# A minibinder for a bacterial TfoX N-terminal domain-containing protein

Target sequence: MIDPDRIARYERLVASNSNFELKGKNMLFTSVNGYMFSQLNKAGELGIRLSKEDGEEFIKTYQSSLFKSYGAVMRGYVVLPDSMLDNTALAAKFLQKSYEFVLSLPPK

Starting minibinder: SPEEEFDERAQAFLEAIFELDNLFEKAESKEERKRVTEAARKILEEMEKLLERMRAEGVNPEGIEYAIEIAKELLREMEASQ

Here is the predicted structure of the unmutated complex.
Amino acid sequence: MIDPDRIARYERLVASNSNFELKGKNMLFTSVNGYMFSQLNKAGELGIRLSKEDGEEFIKTYQSSLFKSYGAVMRGYVVLPDSMLDNTALAAKFLQKSYEFVLSLPPK
Amino acid sequence: SPEEEFDERAQAFLEAIFELDNLFEKAESKEERKRVTEAARKILEEMEKLLERMRAEGVNPEGIEYAIEIAKELLREMEASQ
Repeated sequence: MIDPDRIARYERLVASNSNFELKGKNMLFTSVNGYMFSQLNKAGELGIRLSKEDGEEFIKTYQSSLFKSYGAVMRGYVVLPDSMLDNTALAAKFLQKSYEFVLSLPPK
Repeated sequence: SPEEEFDERAQAFLEAIFELDNLFEKAESKEERKRVTEAARKILEEMEKLLERMRAEGVNPEGIEYAIEIAKELLREMEASQ
């Protein structure tokens, strides 16, 4: 079971912008136009999808890593560090960037 | 590369399982829950076919194996909640 405090933090982050909709029951995520752009994994880590360039810069800047979910490395996803979850404004900025990235992709 | 194709497909299946979990939770009728359960069953079948191909080609199947176990657990929950 994912730590309830991590679920609550994710819920608050997603609620920070009316364009974001929290989805799932057992497996929590966000998506738009058929593209997932964030999720919590089993360990309670938050993964966000970014462009290749933005993802590489994010990992360097925040000493992050590629996101893994249920045993798979999720291409295009980076781990949003715990320290950033404590800074909701900063986390919301990057979740917005992720949202905008997937909106730029061809609709599914 | 073949390994990139397998990774992309495994990721797509996992994302579909997340979406089906959401759709099952939001379902408002028995018919809708049945359709979502059927979709989950079909996704699991495709995941198992991908696993067979990966093994035949010598590609490390660990990620897809774990995703399959999660899909099976979710499907069991859906079937029990009919």

Every structure and effect described here is a computer prediction, and no binding was measured.

## Helix 1 and the edges of the site

The predicted effect of D7E, E8F and E77I on binding is favorable. In helix 1, Phe8 gives up the salt bridge that Glu8 makes with target Arg75, and both it and Glu7 merely graze that arginine. In helix 3, Ile77 gives up a hydrogen bond to target Asn26. These polar contacts seem dispensable, but the gain is unexplained. This variant becomes the parent, the basis for subsequent edits and comparisons.

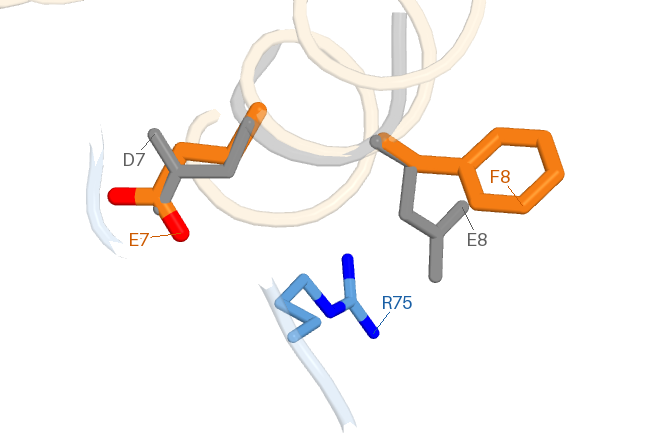
E8F and D7E beside target Arg75, with old side chains gray, new ones orange and target residues blue. Throughout, dashed lines are the polar contacts of just the one model drawn; a bond that most other predictions lack is treated as absent in the text.

Q11K, E15N and D21P are worth a look: together they severely impair predicted binding. No reliable pose emerges. In the parent, Gln11 hydrogen-bonds to the backbone of target Arg75, Glu15 to target Tyr77, and Asp21 to the backbone of the target's Lys25–Met27 loop. Proline cannot replace that carboxylate and may also distort helix 1.

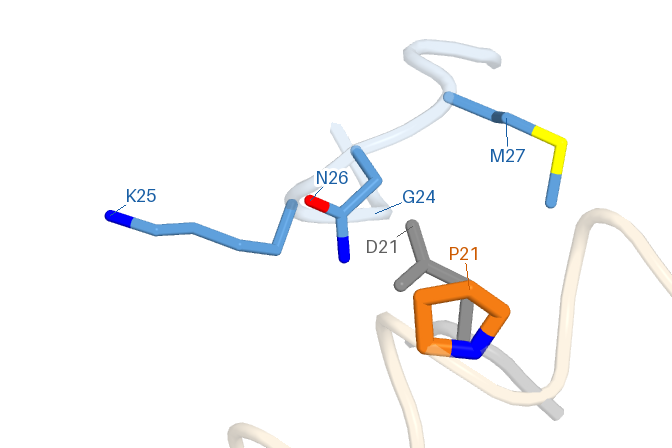
D21P near target Gly24–Met27, with the variant laid onto the parent's pose.

The predicted binding call for E15S, Y66F and I77M is a large loss. Again the placement is uncertain. Serine is probably too short to reach Glu15's target partners, Met36, Met74 and Tyr77. Phe66 retains the ring that lies against target Tyr70 and Gly71 in the parent, and position 77 has little contact to lose, so suspicion falls on E15S.

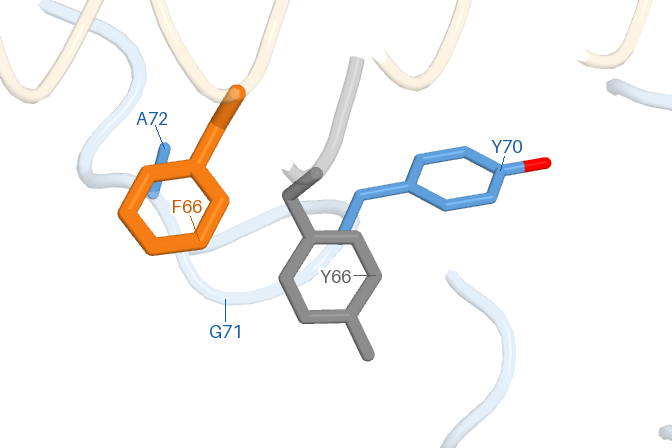
Y66F beside target Tyr70, Gly71 and Ala72.

## The middle of helix 1

With F18V, E25Y and I77L, expected affinity is badly compromised. Binder Phe18 nestles among target Met27, Phe29, Met36, Gln39 and Tyr70, and the smaller valine no longer reaches the last two. Binder Tyr25 and Leu77 preserve their predecessors' contacts, but Asp21 loses part of its hold on the loop. An underfilled hydrophobic site is a plausible cause.

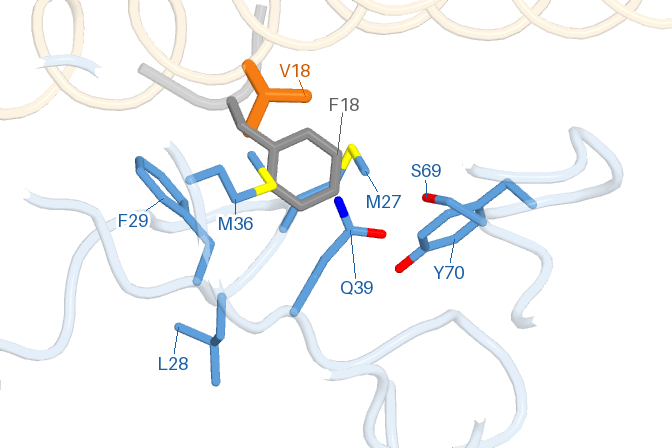
F18V among target Met27, Phe29, Met36, Gln39 and Tyr70.

For F8L and Q11W, the modelled effect on binding is strongly unfavorable. Leu8 loses only a glancing contact with target Arg75. Trp11 lies against target Met36 and Met74, abandoning Arg75 and its backbone hydrogen bond, while binder Glu15 loses contact with both methionines. The bulky indole appears to crowd out its neighbor.

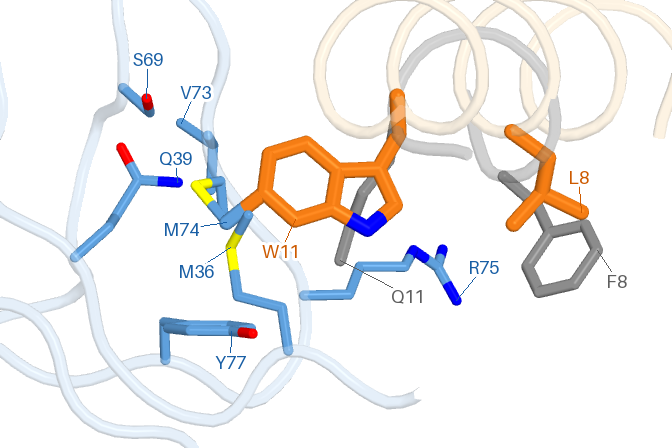
Q11W and F8L near target Met36, Met74 and Arg75.

E15D and E19D merit attention, as they sharply weaken predicted binding. Each keeps the charge but removes a methylene. Asp15 exchanges target Met36, Met74 and Tyr77 for a salt bridge with Lys108, while Asp19 loses the hydrogen bond to target Ser31 and only brushes Phe29. Binder Gln11 and Phe18 also shed contacts. Reach seems to matter here beyond charge alone.

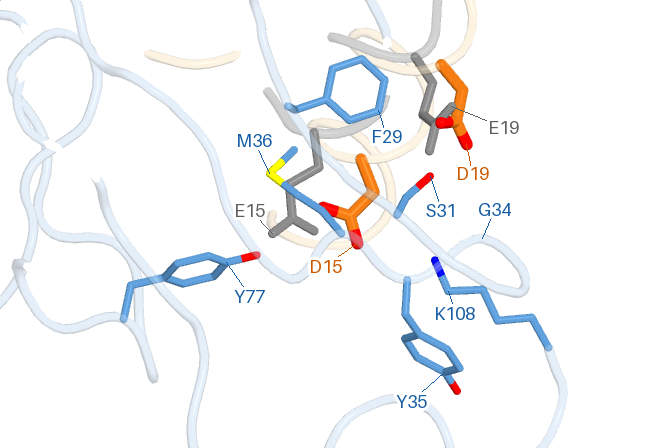
E15D and E19D near target Phe29, Ser31, Met36, Tyr77 and Lys108.

For Q11S, D21E and E25K, the computed call is a heavy loss of binding. The binder adopts a different pose, with Ser11 hydrogen-bonded to target Tyr70 and neither Glu21 nor Lys25 steadily engaged. Glutamate may be too long for Asp21's place on the loop, and the new lysine could repel the target's own Lys25.

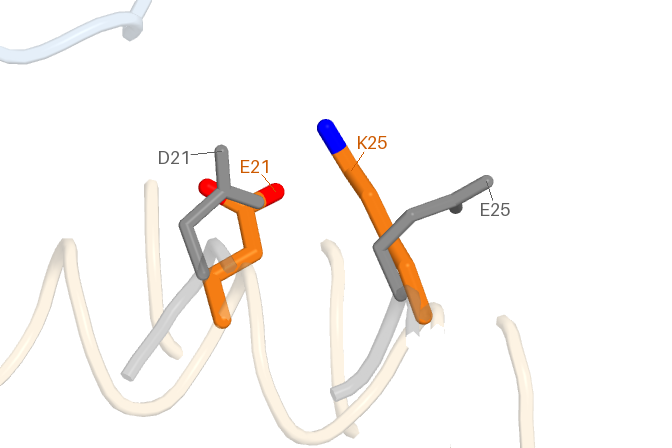
D21E and E25K, with the parent laid onto the new pose and no target residue near enough to draw.

## The two faces of the site: Met27–Phe29 and Tyr70

Predicted affinity with I17M and Y66E is improved. Met17 in helix 1 rests on target Met27, as isoleucine does, and Glu66 in helix 3 keeps the tyrosine's contacts with target Tyr70 and Gly71. Position 66 therefore needs no ring, although the unchanged partners do not explain the gain. This variant is the new parent.

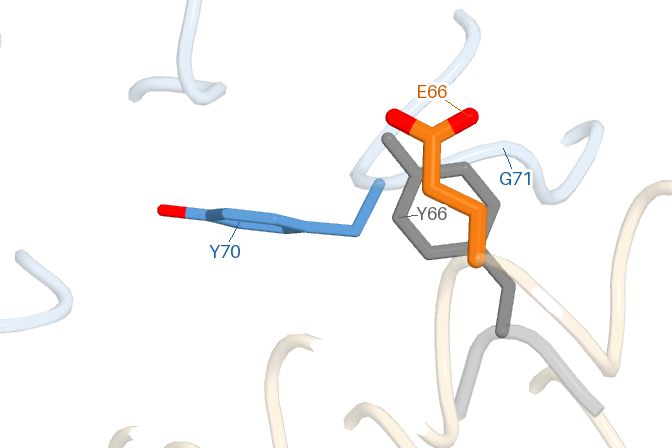
Y66E beside target Tyr70 and Gly71.

The modelled effect of N22D, E25D and A39E on binding is roughly nil. Like asparagine, Asp22 touches target Lys23, Gly24 and Phe29 and hydrogen-bonds to the Gly24 backbone. Asp25 stays against target Lys25, and position 39, in helix 2, has no lasting target contact either way. Binder Glu19 regains a hydrogen bond to target Ser31, but the parent is retained.

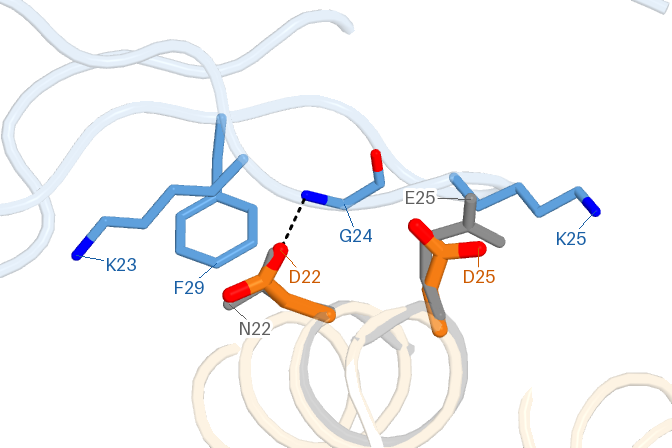
N22D and E25D beside target Lys23, Gly24, Lys25 and Phe29.

Q11W, E15Y and N22V deserve a look, since they greatly reduce predicted binding. The model finds no convincing pose. Two large rings may compete for the space that Gln11 and Glu15 share around target Met74, and valine's side chain cannot reproduce Asn22's hydrogen bond to target Gly24.

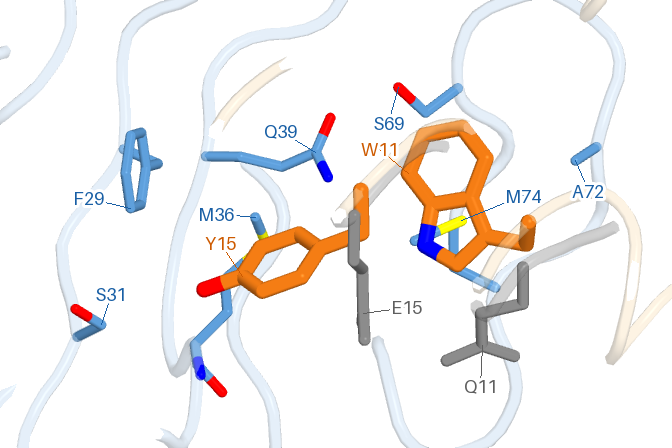
Q11W and E15Y near target Met36 and Met74, with the variant laid onto the parent's pose.

The predicted call for L14F and F18Y is a loss of binding. Phe14 keeps target Ser69 and Tyr70 but trades Met74 for Met27. Tyr18 adds hydrogen bonds to target Gln39 and the Leu40 backbone, yet loses Tyr70. The new bonds may not repay the cost of burying a hydroxyl and rearranging the hydrophobic packing.

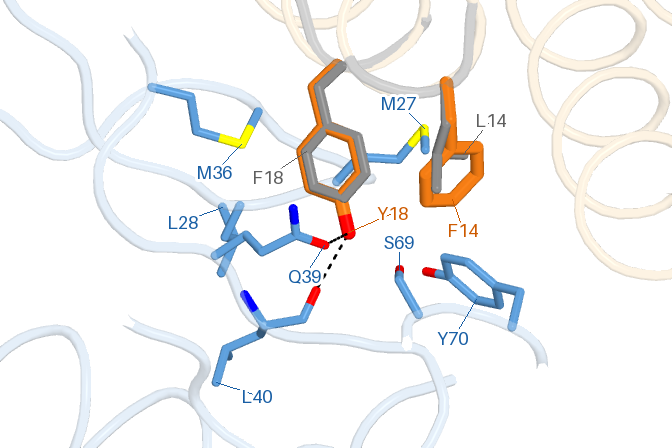
F18Y and L14F among target Met27, Gln39, Leu40, Ser69 and Tyr70.

## The Lys23–Met27 loop and helix 3

With E15V and D21N, computed affinity is severely compromised. No pose can be trusted. Valine is short and branched where Glu15 stretches across target Met36 and Met74. Asparagine matches Asp21 in size but replaces an acceptor oxygen with a donor, probably a poorer match for the loop's backbone NH groups.

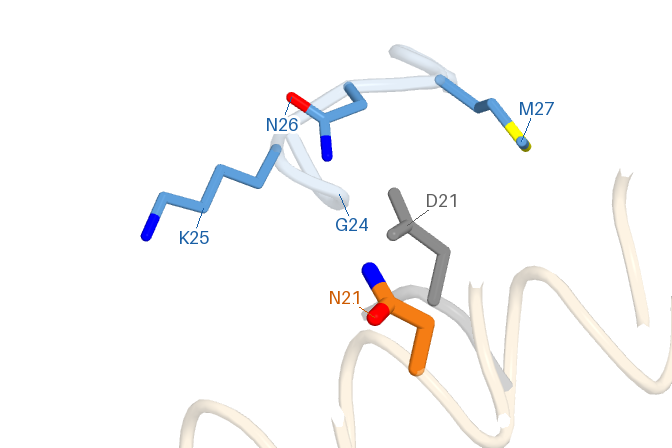
D21N beside target Gly24–Met27.

The expected effect of E66V and L74F, both in helix 3, is highly unfavorable to binding. Val66 keeps target Tyr70 but loses Gly71, and Phe74 leans on target Asn26 as leucine does. New polar contacts, from binder Glu7 to target Arg75 and binder Glu19 to target Ser31, do not compensate. These modest changes leave the size of the loss unexplained.

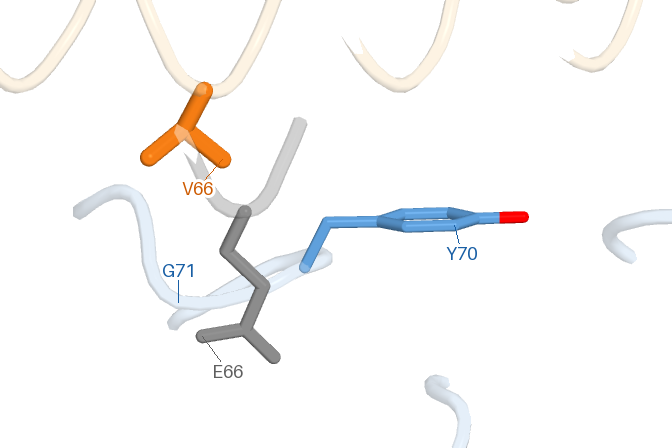
E66V beside target Tyr70 and Gly71.

M17F, D21R and L74R are worth examining, because they drastically weaken modelled binding. The pose changes, and none of the new residues holds a steady target contact, whereas their predecessors all touch the Lys25–Met27 loop. Arginine is long, positive and a hydrogen-bond donor, so it probably cannot stand in for Asp21.

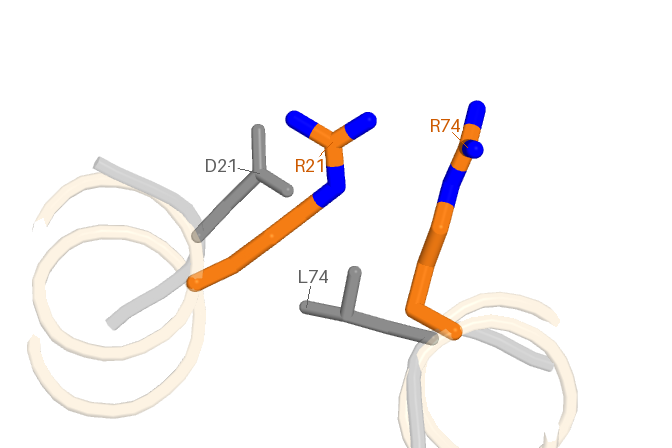
D21R and L74R, with the parent laid onto the new pose and no target residue near enough to draw.

The computed binding call for D21N and E25D is a loss. Asn21 touches only target Met27, and all of Asp21's hydrogen bonds to the loop vanish. Asp25 remains on target Lys25, and binder Leu74 picks up target Met27. Because E25D also occurs in the neutral variant, the missing carboxylate at 21 is the likelier cause.

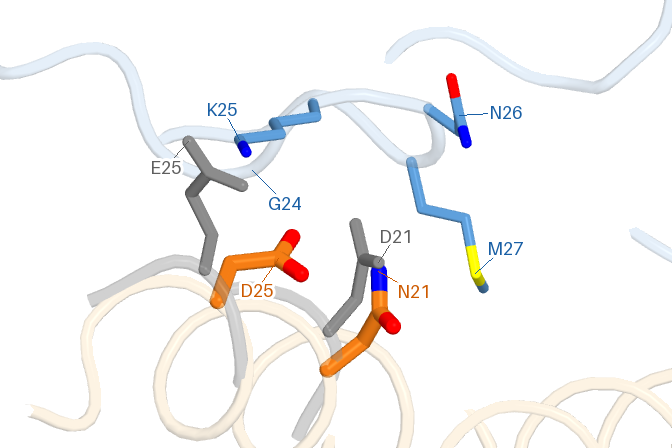
D21N and E25D beside target Gly24–Met27.

Expected affinity with N22D and E65K is improved. Asp22 preserves asparagine's contacts, and its charge may suit nearby target Lys23. Position 65, in helix 3, stays clear of the target. Elsewhere, binder Glu7 meets target Val73 and binder Glu19 hydrogen-bonds to target Ser31. Since N22D brings no gain with other companions, neither edit can take sole credit. Both are kept.

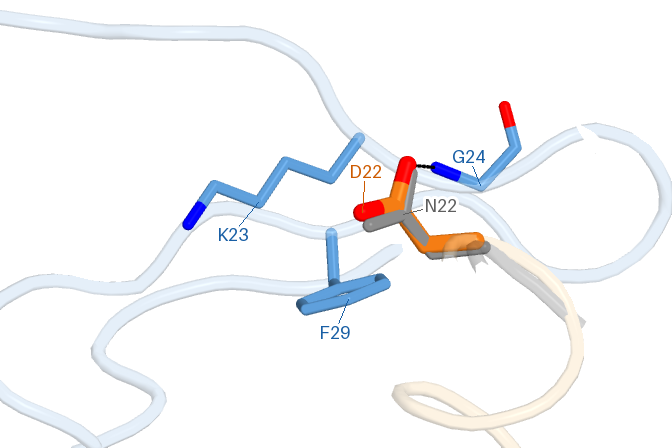
N22D beside target Lys23, Gly24 and Phe29.

## The whole interface

This last variant is the best overall, with a confident interface and far better predicted binding than the start. It carries D7E, E8F, I17M, N22D, E65K, Y66E and E77I.

Final minibinder: SPEEEFEFRAQAFLEAMFELDDLFEKAESKEERKRVTEAARKILEEMEKLLERMRAEGVNPEGIKEAIEIAKELLRIMEASQ

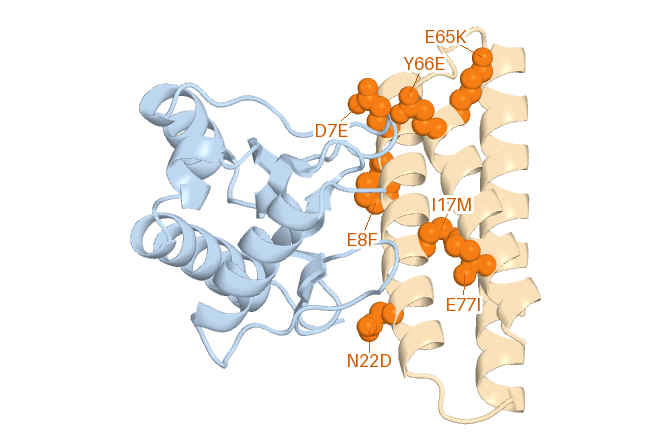
The final complex, with the target pale blue, the binder pale orange and side chains that differ from the start as orange spheres.

The predictions favor an interface carried by helix 1, though grouped edits make each preference an inference. At its center, binder Phe18 fills the site around target Met27, Phe29 and Met36, with Leu14 alongside on target Tyr70. On one side, slender polar side chains suit: Gln11 reaches the backbone of target Arg75, while Glu15 and Glu19 are long enough for target Tyr77 and Ser31.

On the other side, the target's Lys23–Met27 loop favors acidic binder residues: specifically aspartate at 21, aspartate or asparagine at 22, and glutamate or aspartate at 25. Helix 3 adds support, with Glu66 and Ile70 against target Tyr70 and Leu74 against target Asn26.

The models argue against bulky rings at binder positions 11 and 15, shorter side chains at 15 and 19, shrinking or hydroxylating Phe18, and replacing Asp21, even with its closest relatives.